A nanobody against a Bacillota metallopeptidase family protein

The target, a metallopeptidase family protein from Bacillota (possibly one domain of it): MGNLNEKYTIDDVHDMLEEIADTIPDVLFEDLQGGIVLIESAKMHPKSINNNLYINGEYVRNNMYNLIRIYYGSIIKTKGHLPRQQFKDKLEEVLIHEFRHHIEFKCNDFSLIKEDKEYIKKYLERYGK

The starting nanobody: DVQLVESGGGLVQPGGSLRLSCAYSGSGIKFFKFDWYRQAPGKERELVAGIRIPSDGGADSTNYADSVKGRFTISRDSAKNTVYLQMNSLKPEDTAVYYCNAETSRGLISINYWGQGTQVTVSS

Here is the predicted structure of the unmutated complex.
């Protein structure tokens, strides 16, 4: 029997991430061939000394795919105690952070036209400095 | 609910064979990726073999770790909702807990699931 006492199950987190992803403009998904993957396990940072530095998300580039990984296990261990809206806000922060990496990669590739760059910049300003 | 249940592990002599099964469930769930991983005591979990199921109806593709190429074969039987790992010419270094891993999609976000594992012991 898994962690049935977790405040948020993997299906709960999946549903929250789907709601968040529905708000993301389609242009931000361009060249994200591997999509977004919610992974059941946790991931430890390589420089973790006391098993206390978790990786919640990552942007992965390989020869044929660009993808975003979100680690359910990591997020539950670090944020799983929060009330639902605060937890969802943290999920959003994690996902948007990884999209920012994807956009930075796309901008350096010179494949984006000026109009797309301006739109993306304005969109990301909504989520912080 | 998605569930992955591994079976077919056991004790076998070097040079022997085993076939692992991963039975999967999930009404209305489309699986596009299955992997077998293994973890020996005190070591990190490592990829052994994978199978990818193209959404366009093309042929499945497979991949293998160098250490098992030519000895292990991953396959599936969708009518039985089962993925197999045929392990031939087994060696003591193949001793590990073997895990099934699957990836599904429902909307924009895929979910990656783990089975509970089955023990394989290769011992003389």
């Amino acid at each position: 029997m898994g962690n049935l006492n977790e405040k948020y199950t993997i299906d709960d987190v999946h549903d929250m991430l789907e709601e968040i992803a529905d708000t993301i403009p389609d242009v931000l998904f361009e060249d994200l061939q591997g999509g977004i993957v919610l992974i059941e396990s946790a991931k430890m940072h390589p420089k973790s000394i006391n098993n206390n530095l978790y990786i919640n998300g990552e942007y992965v580039r390989n020869n044929m795919y660009n993808l975003i990984r979100i680690y359910y296990g990591s997020i539950i261990k670090t944020k799983g105690h929060l009330p639902r809206q605060q937890f969802k806000d943290k999920l959003e922060e994690v996902l948007i952070h990884e999209f920012r990496h994807h956009i930075e990669f796309k901008c350096n590739d010179f494949s984006l036209i000026k109009e797309d760059k301006e739109y993306i910049k304005k969109y990301l300003e909504r989520y912080g400095k | 609910d998605v569930q992955l249940v591994e079976s077919g592990g056991g004790l076998v002599q070097p040079g022997g064979s085993l076939r692992l099964s991963c039975a999967y469930s999930g009404s209305g769930i489309k699986f596009f990726k299955f992997d077998w991983y293994r973890q020996a005591p005190g070591k990190e979990r490592e990829l052994v073999a994978g199978i990818r199921i193209p959404s366009d109806g093309g042929a499945d593709s497979t991949n293998y770790a160098d250490s098992v190429k030519g000895r292990f074969t991953i396959s599936r039987d969708s009518a039985k909702n089962t993925v197999y790992l045929q392990m031939n010419s087994l060696k003591p270094e193949d001793t590990a807990v073997y895990y099934c891993n699957a990836e599904t999609s429902r909307g924009l976000i895929s979910i990656n699931y783990w089975g509970q594992g089955t023990q394989v012991t290769v011992s003389s």

The site examined on the target comprised a helical face (I10, D11, H14, L17, E18, A21, D22), a strand (I36 to I39) and loop residues (M1, G2, E40, S41). Residues are numbered sequentially along each chain, without an antibody numbering scheme. All structures and binding effects described here were computed, and none was measured at the bench.

Each trial altered the template, meaning the best design so far, and was compared with it. Substitutions were in the nanobody's CDR3 loop unless noted. The first template was the starting nanobody, which had no reliable modelled position on the target, so its residues had no assignable contacts.

Trial 1 made I109L, moving the branch point of a hydrophobic side chain. Predicted affinity was lower. The variant's placement was also uncertain, leaving no contacts to explain the difference.

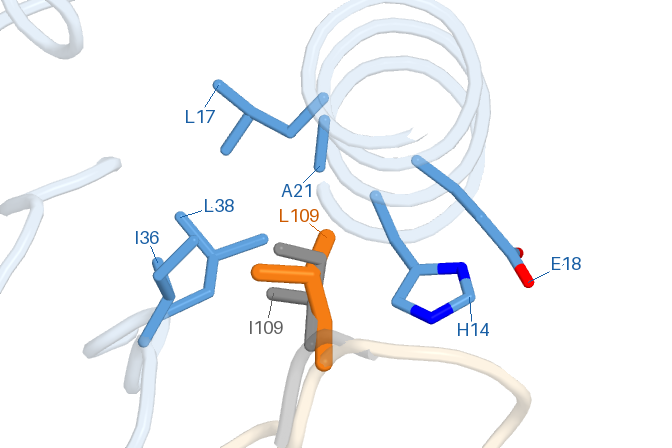
I109L near target H14, L17, E18 and I36, with the old side chain gray, the new one orange and target residues blue. In every panel, a dashed line is a polar contact in that particular model; the discussion ignores those that don't recur across predictions.

Trial 2 combined L108M+I109V+S110L, exchanging two hydrophobic residues and replacing a small polar one with leucine. The result was a predicted loss, with no settled pose and no way to separate the three effects.

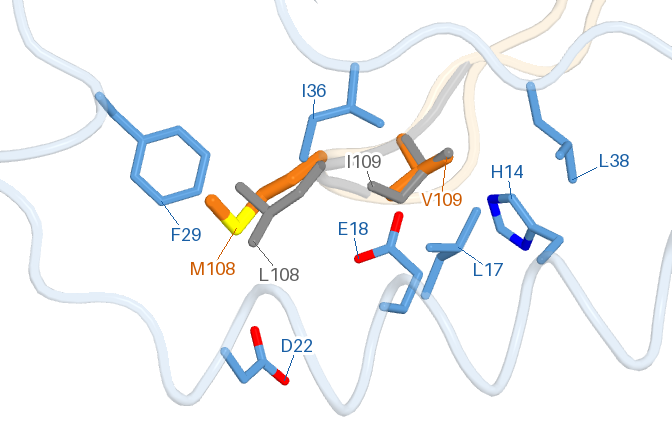
L108M and I109V with target H14, L17, E18, D22 and I36.

In trial 3, S110A+I111F removed a hydroxyl and placed an aromatic ring next door. This variant was less likely to bind, by the model, and its position remained unresolved.

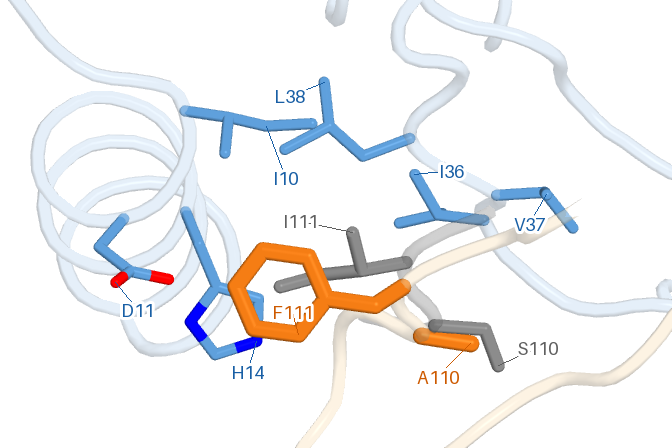
S110A and I111F with target I10, H14, I36 and V37.

Trial 4, L108W+I109Y+I111L, put large aromatics in place of two aliphatic residues and reshaped a third. Predicted affinity fell, and the added bulk yielded no dependable interface.

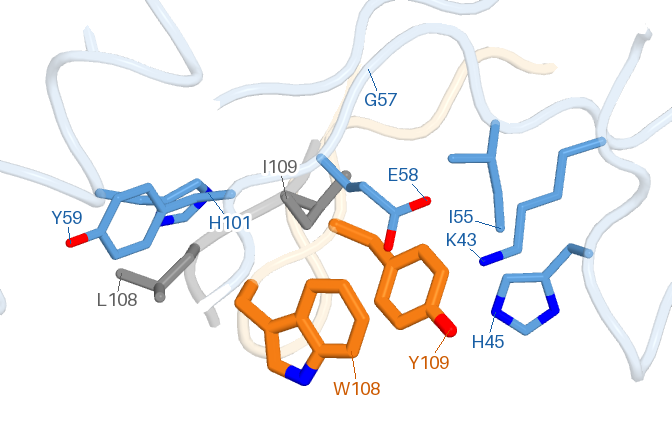
L108W and I109Y with target K43, H45, Y59 and H101, the old binder laid onto the new pose.

Trial 5 turned a neutral amide into a carboxylate with N112D. It brought a predicted loss. Negative charge might be unwelcome near an acidic site, but there was no trustworthy pose to support that inference.

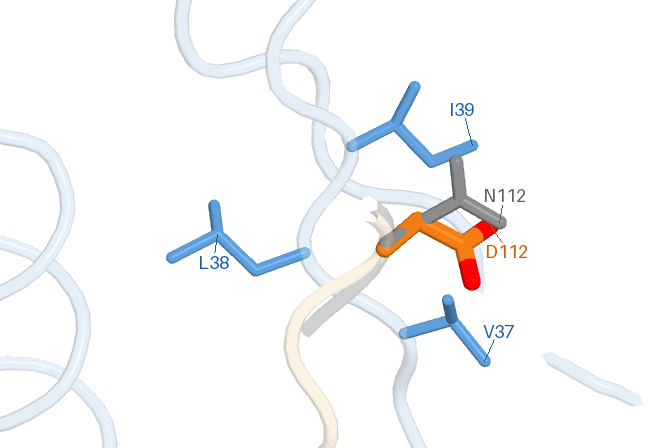
N112D with target V37, L38 and I39.

Trial 6, I109T, kept the branching of isoleucine in a smaller, more polar residue. By the model, the nanobody became less likely to bind, again without a defined placement.

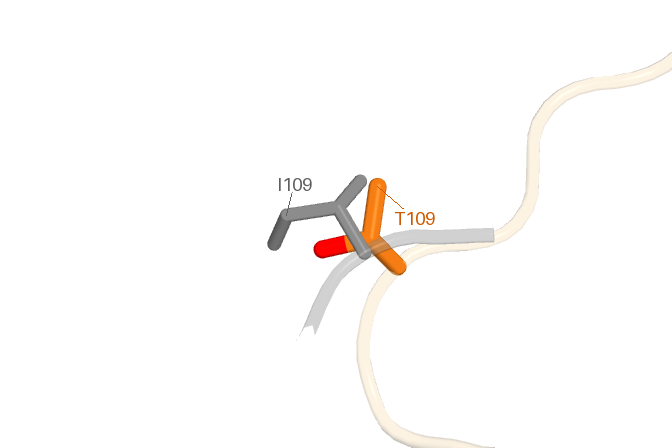
I109T, with the old binder laid onto the new pose and no target residue close enough to draw.

Trial 7 replaced a flexible glycine with a branched hydrocarbon, G107I. Predicted affinity was lower, and no contacts could be assigned to account for it.

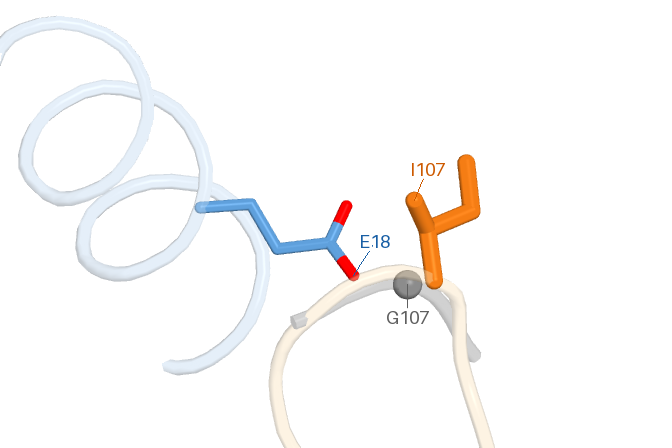
G107I beside target E18.

Trial 8 paired a charge-preserving change in CDR1 with the removal of an amide in CDR3, K33R+N112I. Together they gave a predicted loss and left the binding mode uncertain.

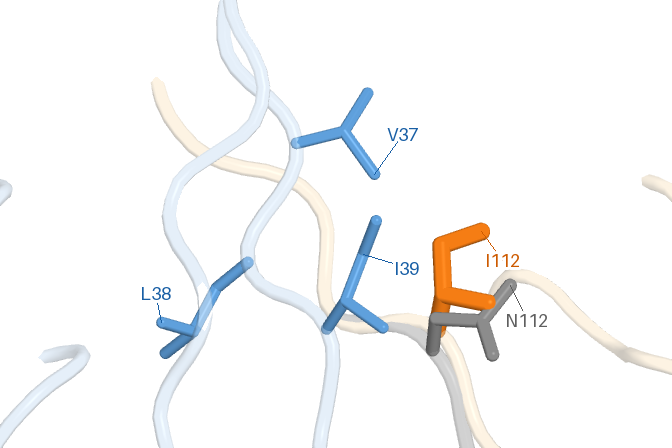
N112I with target V37, L38 and I39.

Trial 9, I109F+N112L, introduced a ring at one position and a hydrophobic side chain at the other. The variant was less likely to bind, by the model, and had no credible pose to show why.

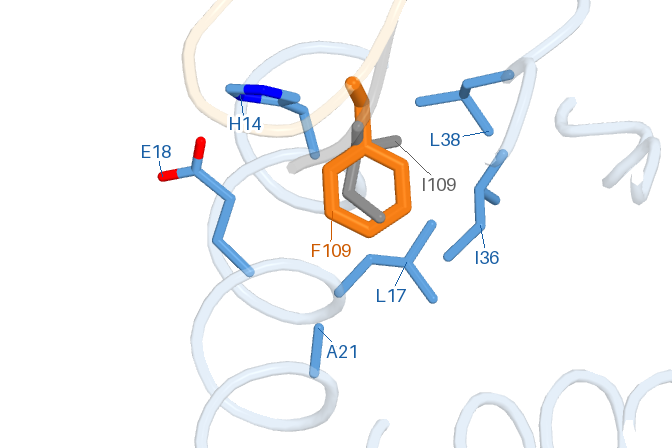
I109F with target H14, L17, E18 and I36.

Trial 10, R106A+L108F+Y113S, removed a positive charge, added one aromatic ring and took away another. Predicted affinity was about the same, and the placement was still unclear. The starting nanobody remained the template.

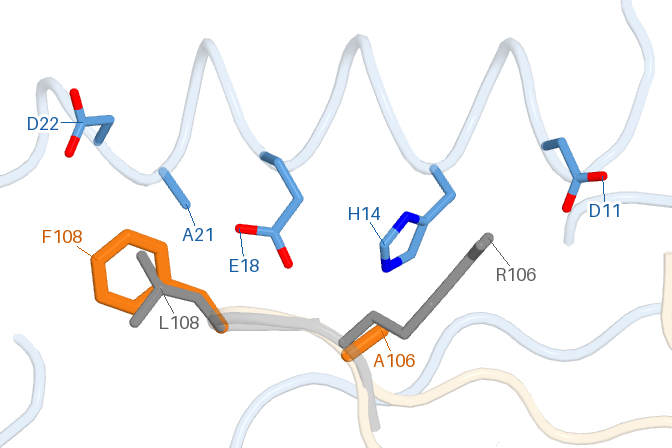
R106A and L108F with target D11, H14, E18 and D22.

Trial 11, G107K+S110N, added a positive charge and exchanged a hydroxyl for an amide, at positions with no established contacts. This was a predicted gain, and the variant became the template. The nanobody now had a well-defined pose. K107 lay against target E18 and formed a salt bridge with target D22, while the backbone of N110 hydrogen-bonded to the backbone of target I36 and L38, as neighbouring strands do in a sheet. Charge pairing on the helix and backbone pairing on the strand plausibly fixed the loop in place, although neither substitution was tested alone.

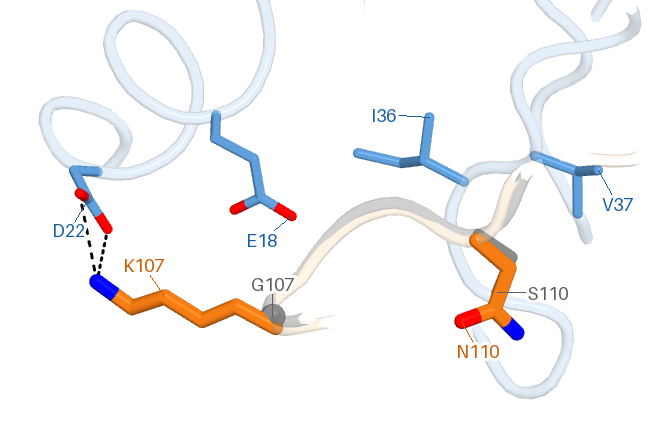
G107K and S110N with target E18, D22, I36 and V37.

Trial 12 made S105K at a residue that had no lasting contact with the target. Predicted affinity was higher, and K105 was carried forward. The lysine made no persistent contact either. Elsewhere, nanobody W114 gained a hydrogen bond to target S41, and nanobody R106 lost a salt bridge with target D11. The benefit was probably indirect, perhaps a shift in the loop or a general attraction to the acidic surface.

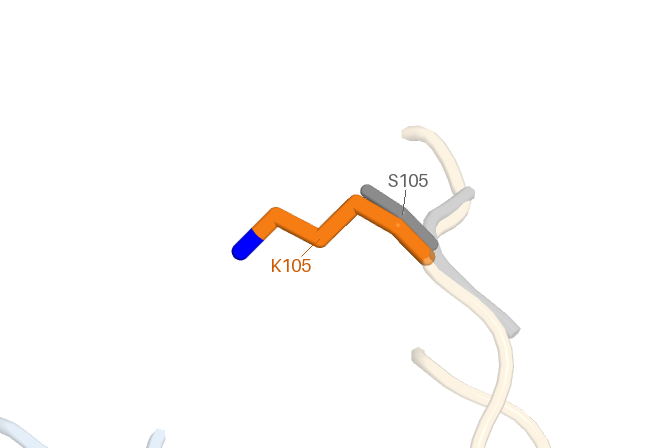
S105K, with no target residue close enough to draw.

In trial 13, R106Q neutralized an arginine that rested against target H14. The variant was less likely to bind, by the model, and R106 stayed. Glutamine still touched H14, so the contacts did not explain the outcome. Arginine's charge may have helped at a distance, with target D11 and E18 on the same helical face.

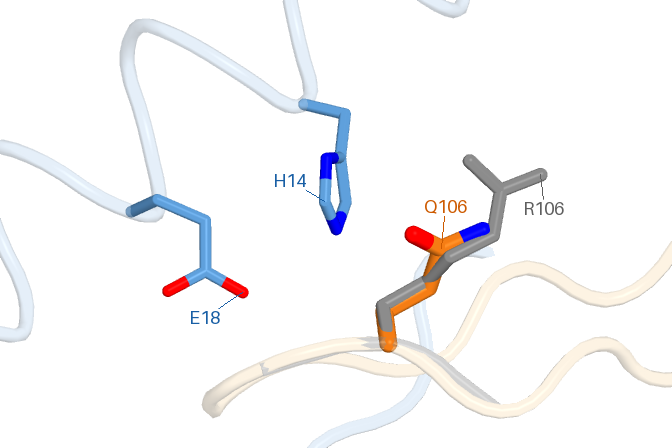
R106Q with target H14 and E18.

Trial 14 made I111W+N112S. Nanobody I111 had packed against target I10 and H14, while N112 had touched target I39 and formed backbone hydrogen bonds with target L38 and E40. A large predicted loss followed, and the pair was not kept. The pose was no longer reliable. Tryptophan may have been too bulky for the space beside the helix, or serine too small to cover I39; the trial could not distinguish these possibilities.

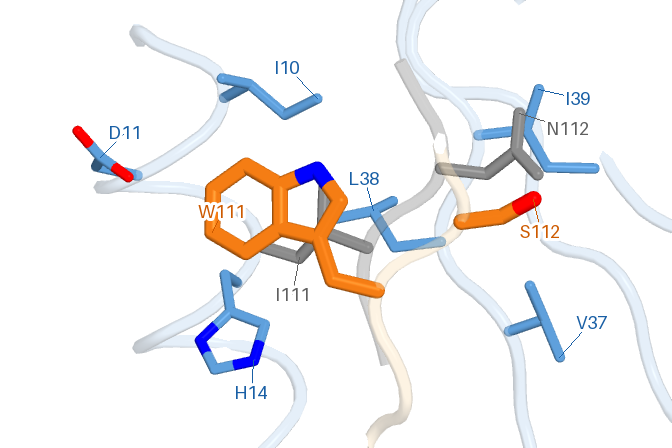
I111W and N112S with target I10, H14, L38 and I39.

Trial 15, Y113P, replaced a tyrosine that lay against target I10. Predicted affinity was far lower, so the template stood. This variant also lacked a dependable pose. Proline removed the aromatic surface, and because it restricts the backbone and has no amide hydrogen, it may also have disturbed the strand pairing at neighbouring N112.

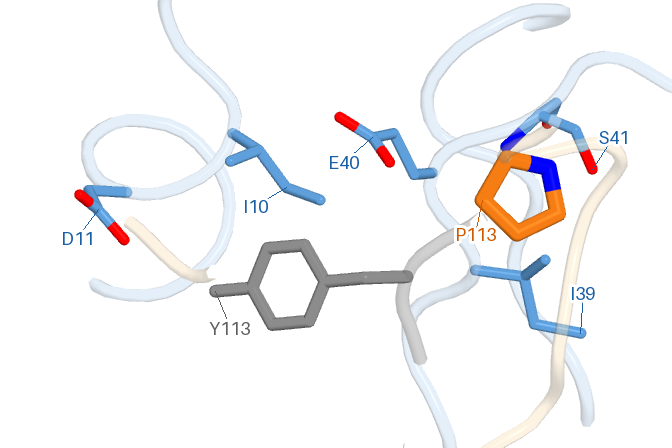
Y113P with target I10, I39, E40 and S41, the variant laid onto the earlier design's pose.

Trial 16, N112Q, added one methylene to the residue that touched target I39 and paired with the backbone of target L38 and E40. The nanobody was much less likely to bind, by the model, and N112 was retained. Glutamine preserved those contacts. Elsewhere, nanobody R106 regained its salt bridge with target D11 and nanobody Y113 touched target E40, but the hydrogen bond from nanobody W114 to target S41 disappeared. The longer side chain may have shifted this end of the loop, though these changes did not readily explain so large a loss.

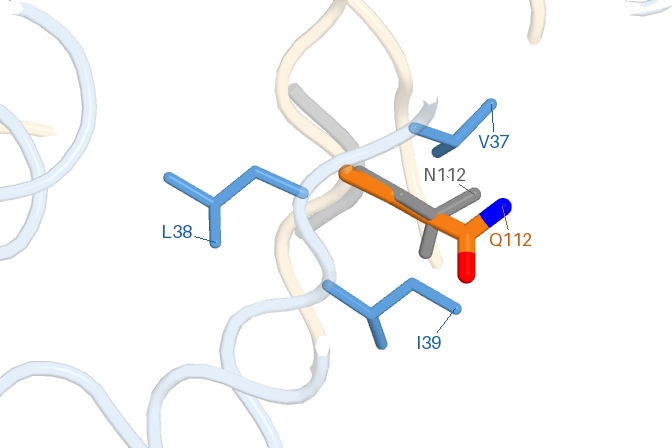
N112Q with target V37, L38 and I39.

Trial 17 combined K107R+L108K+I109V. In the template, K107 formed a salt bridge with target D22, and L108 packed against target E18, A21 and D22. I109 lay among target H14, L17, E18 and I36. The backbone of L108 hydrogen-bonded to target E18, and that of I109 to target H14 and E18. The combination gave a predicted gain and became the template. R107 formed salt bridges with both target E18 and D22, also packing against E18 and hydrogen-bonding to it through the backbone. K108 kept the backbone bond to target E18 and the contact with A21, and added a salt bridge with D22. V109 preserved the contacts of isoleucine. Fuller pairing with the acidic helix was the likely reason, but no substitution could be credited individually.

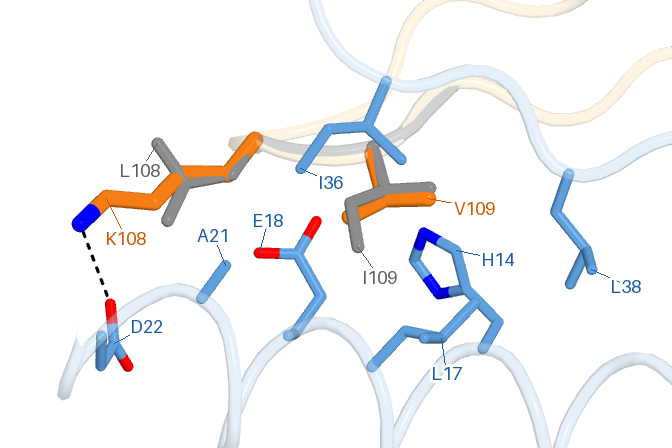
L108K and I109V with target H14, L17, E18, A21, D22 and I36.

The best design overall came from trial 17 and carried S105K+G107R+L108K+I109V+S110N. It had a confidently modelled interface and was far more likely to bind, by the model, than the starting nanobody.

Its sequence: DVQLVESGGGLVQPGGSLRLSCAYSGSGIKFFKFDWYRQAPGKERELVAGIRIPSDGGADSTNYADSVKGRFTISRDSAKNTVYLQMNSLKPEDTAVYYCNAETKRRKVNINYWGQGTQVTVSS

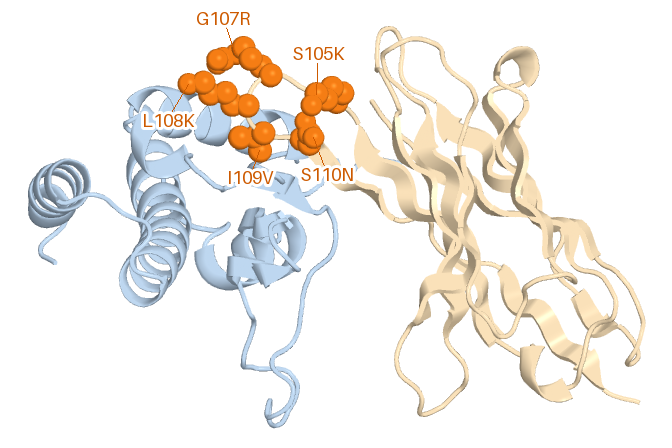
The whole final complex, with the target pale blue, the nanobody pale orange and side chains that differ from the start as orange spheres.

For this target, the predictions favored a CDR3 that lay along both the helix and the strand. At the helix, they favored positive side chains at nanobody positions 107 and 108, facing target E18 and D22, along with arginine at 106 against target H14 and lysine at 105 despite its lack of steady contact. The hydrophobic centre was served by compact branched residues: valine or isoleucine at 109 among target H14, L17 and I36, and isoleucine at 111 against target I10 and H14.

Along the strand, the predictions favored asparagines at nanobody 110 and 112, whose backbones paired with target I36, L38 and E40. Nanobody Y113 covered target I10, nanobody E103 touched target V37, and framework W114 hydrogen-bonded to target E40 and S41. The clearest changes to avoid were proline at 113, glutamine at 112, and tryptophan at 111 combined with serine at 112, followed by glutamine in place of arginine at 106. Added hydrophobic bulk in the starting loop never produced a predicted gain.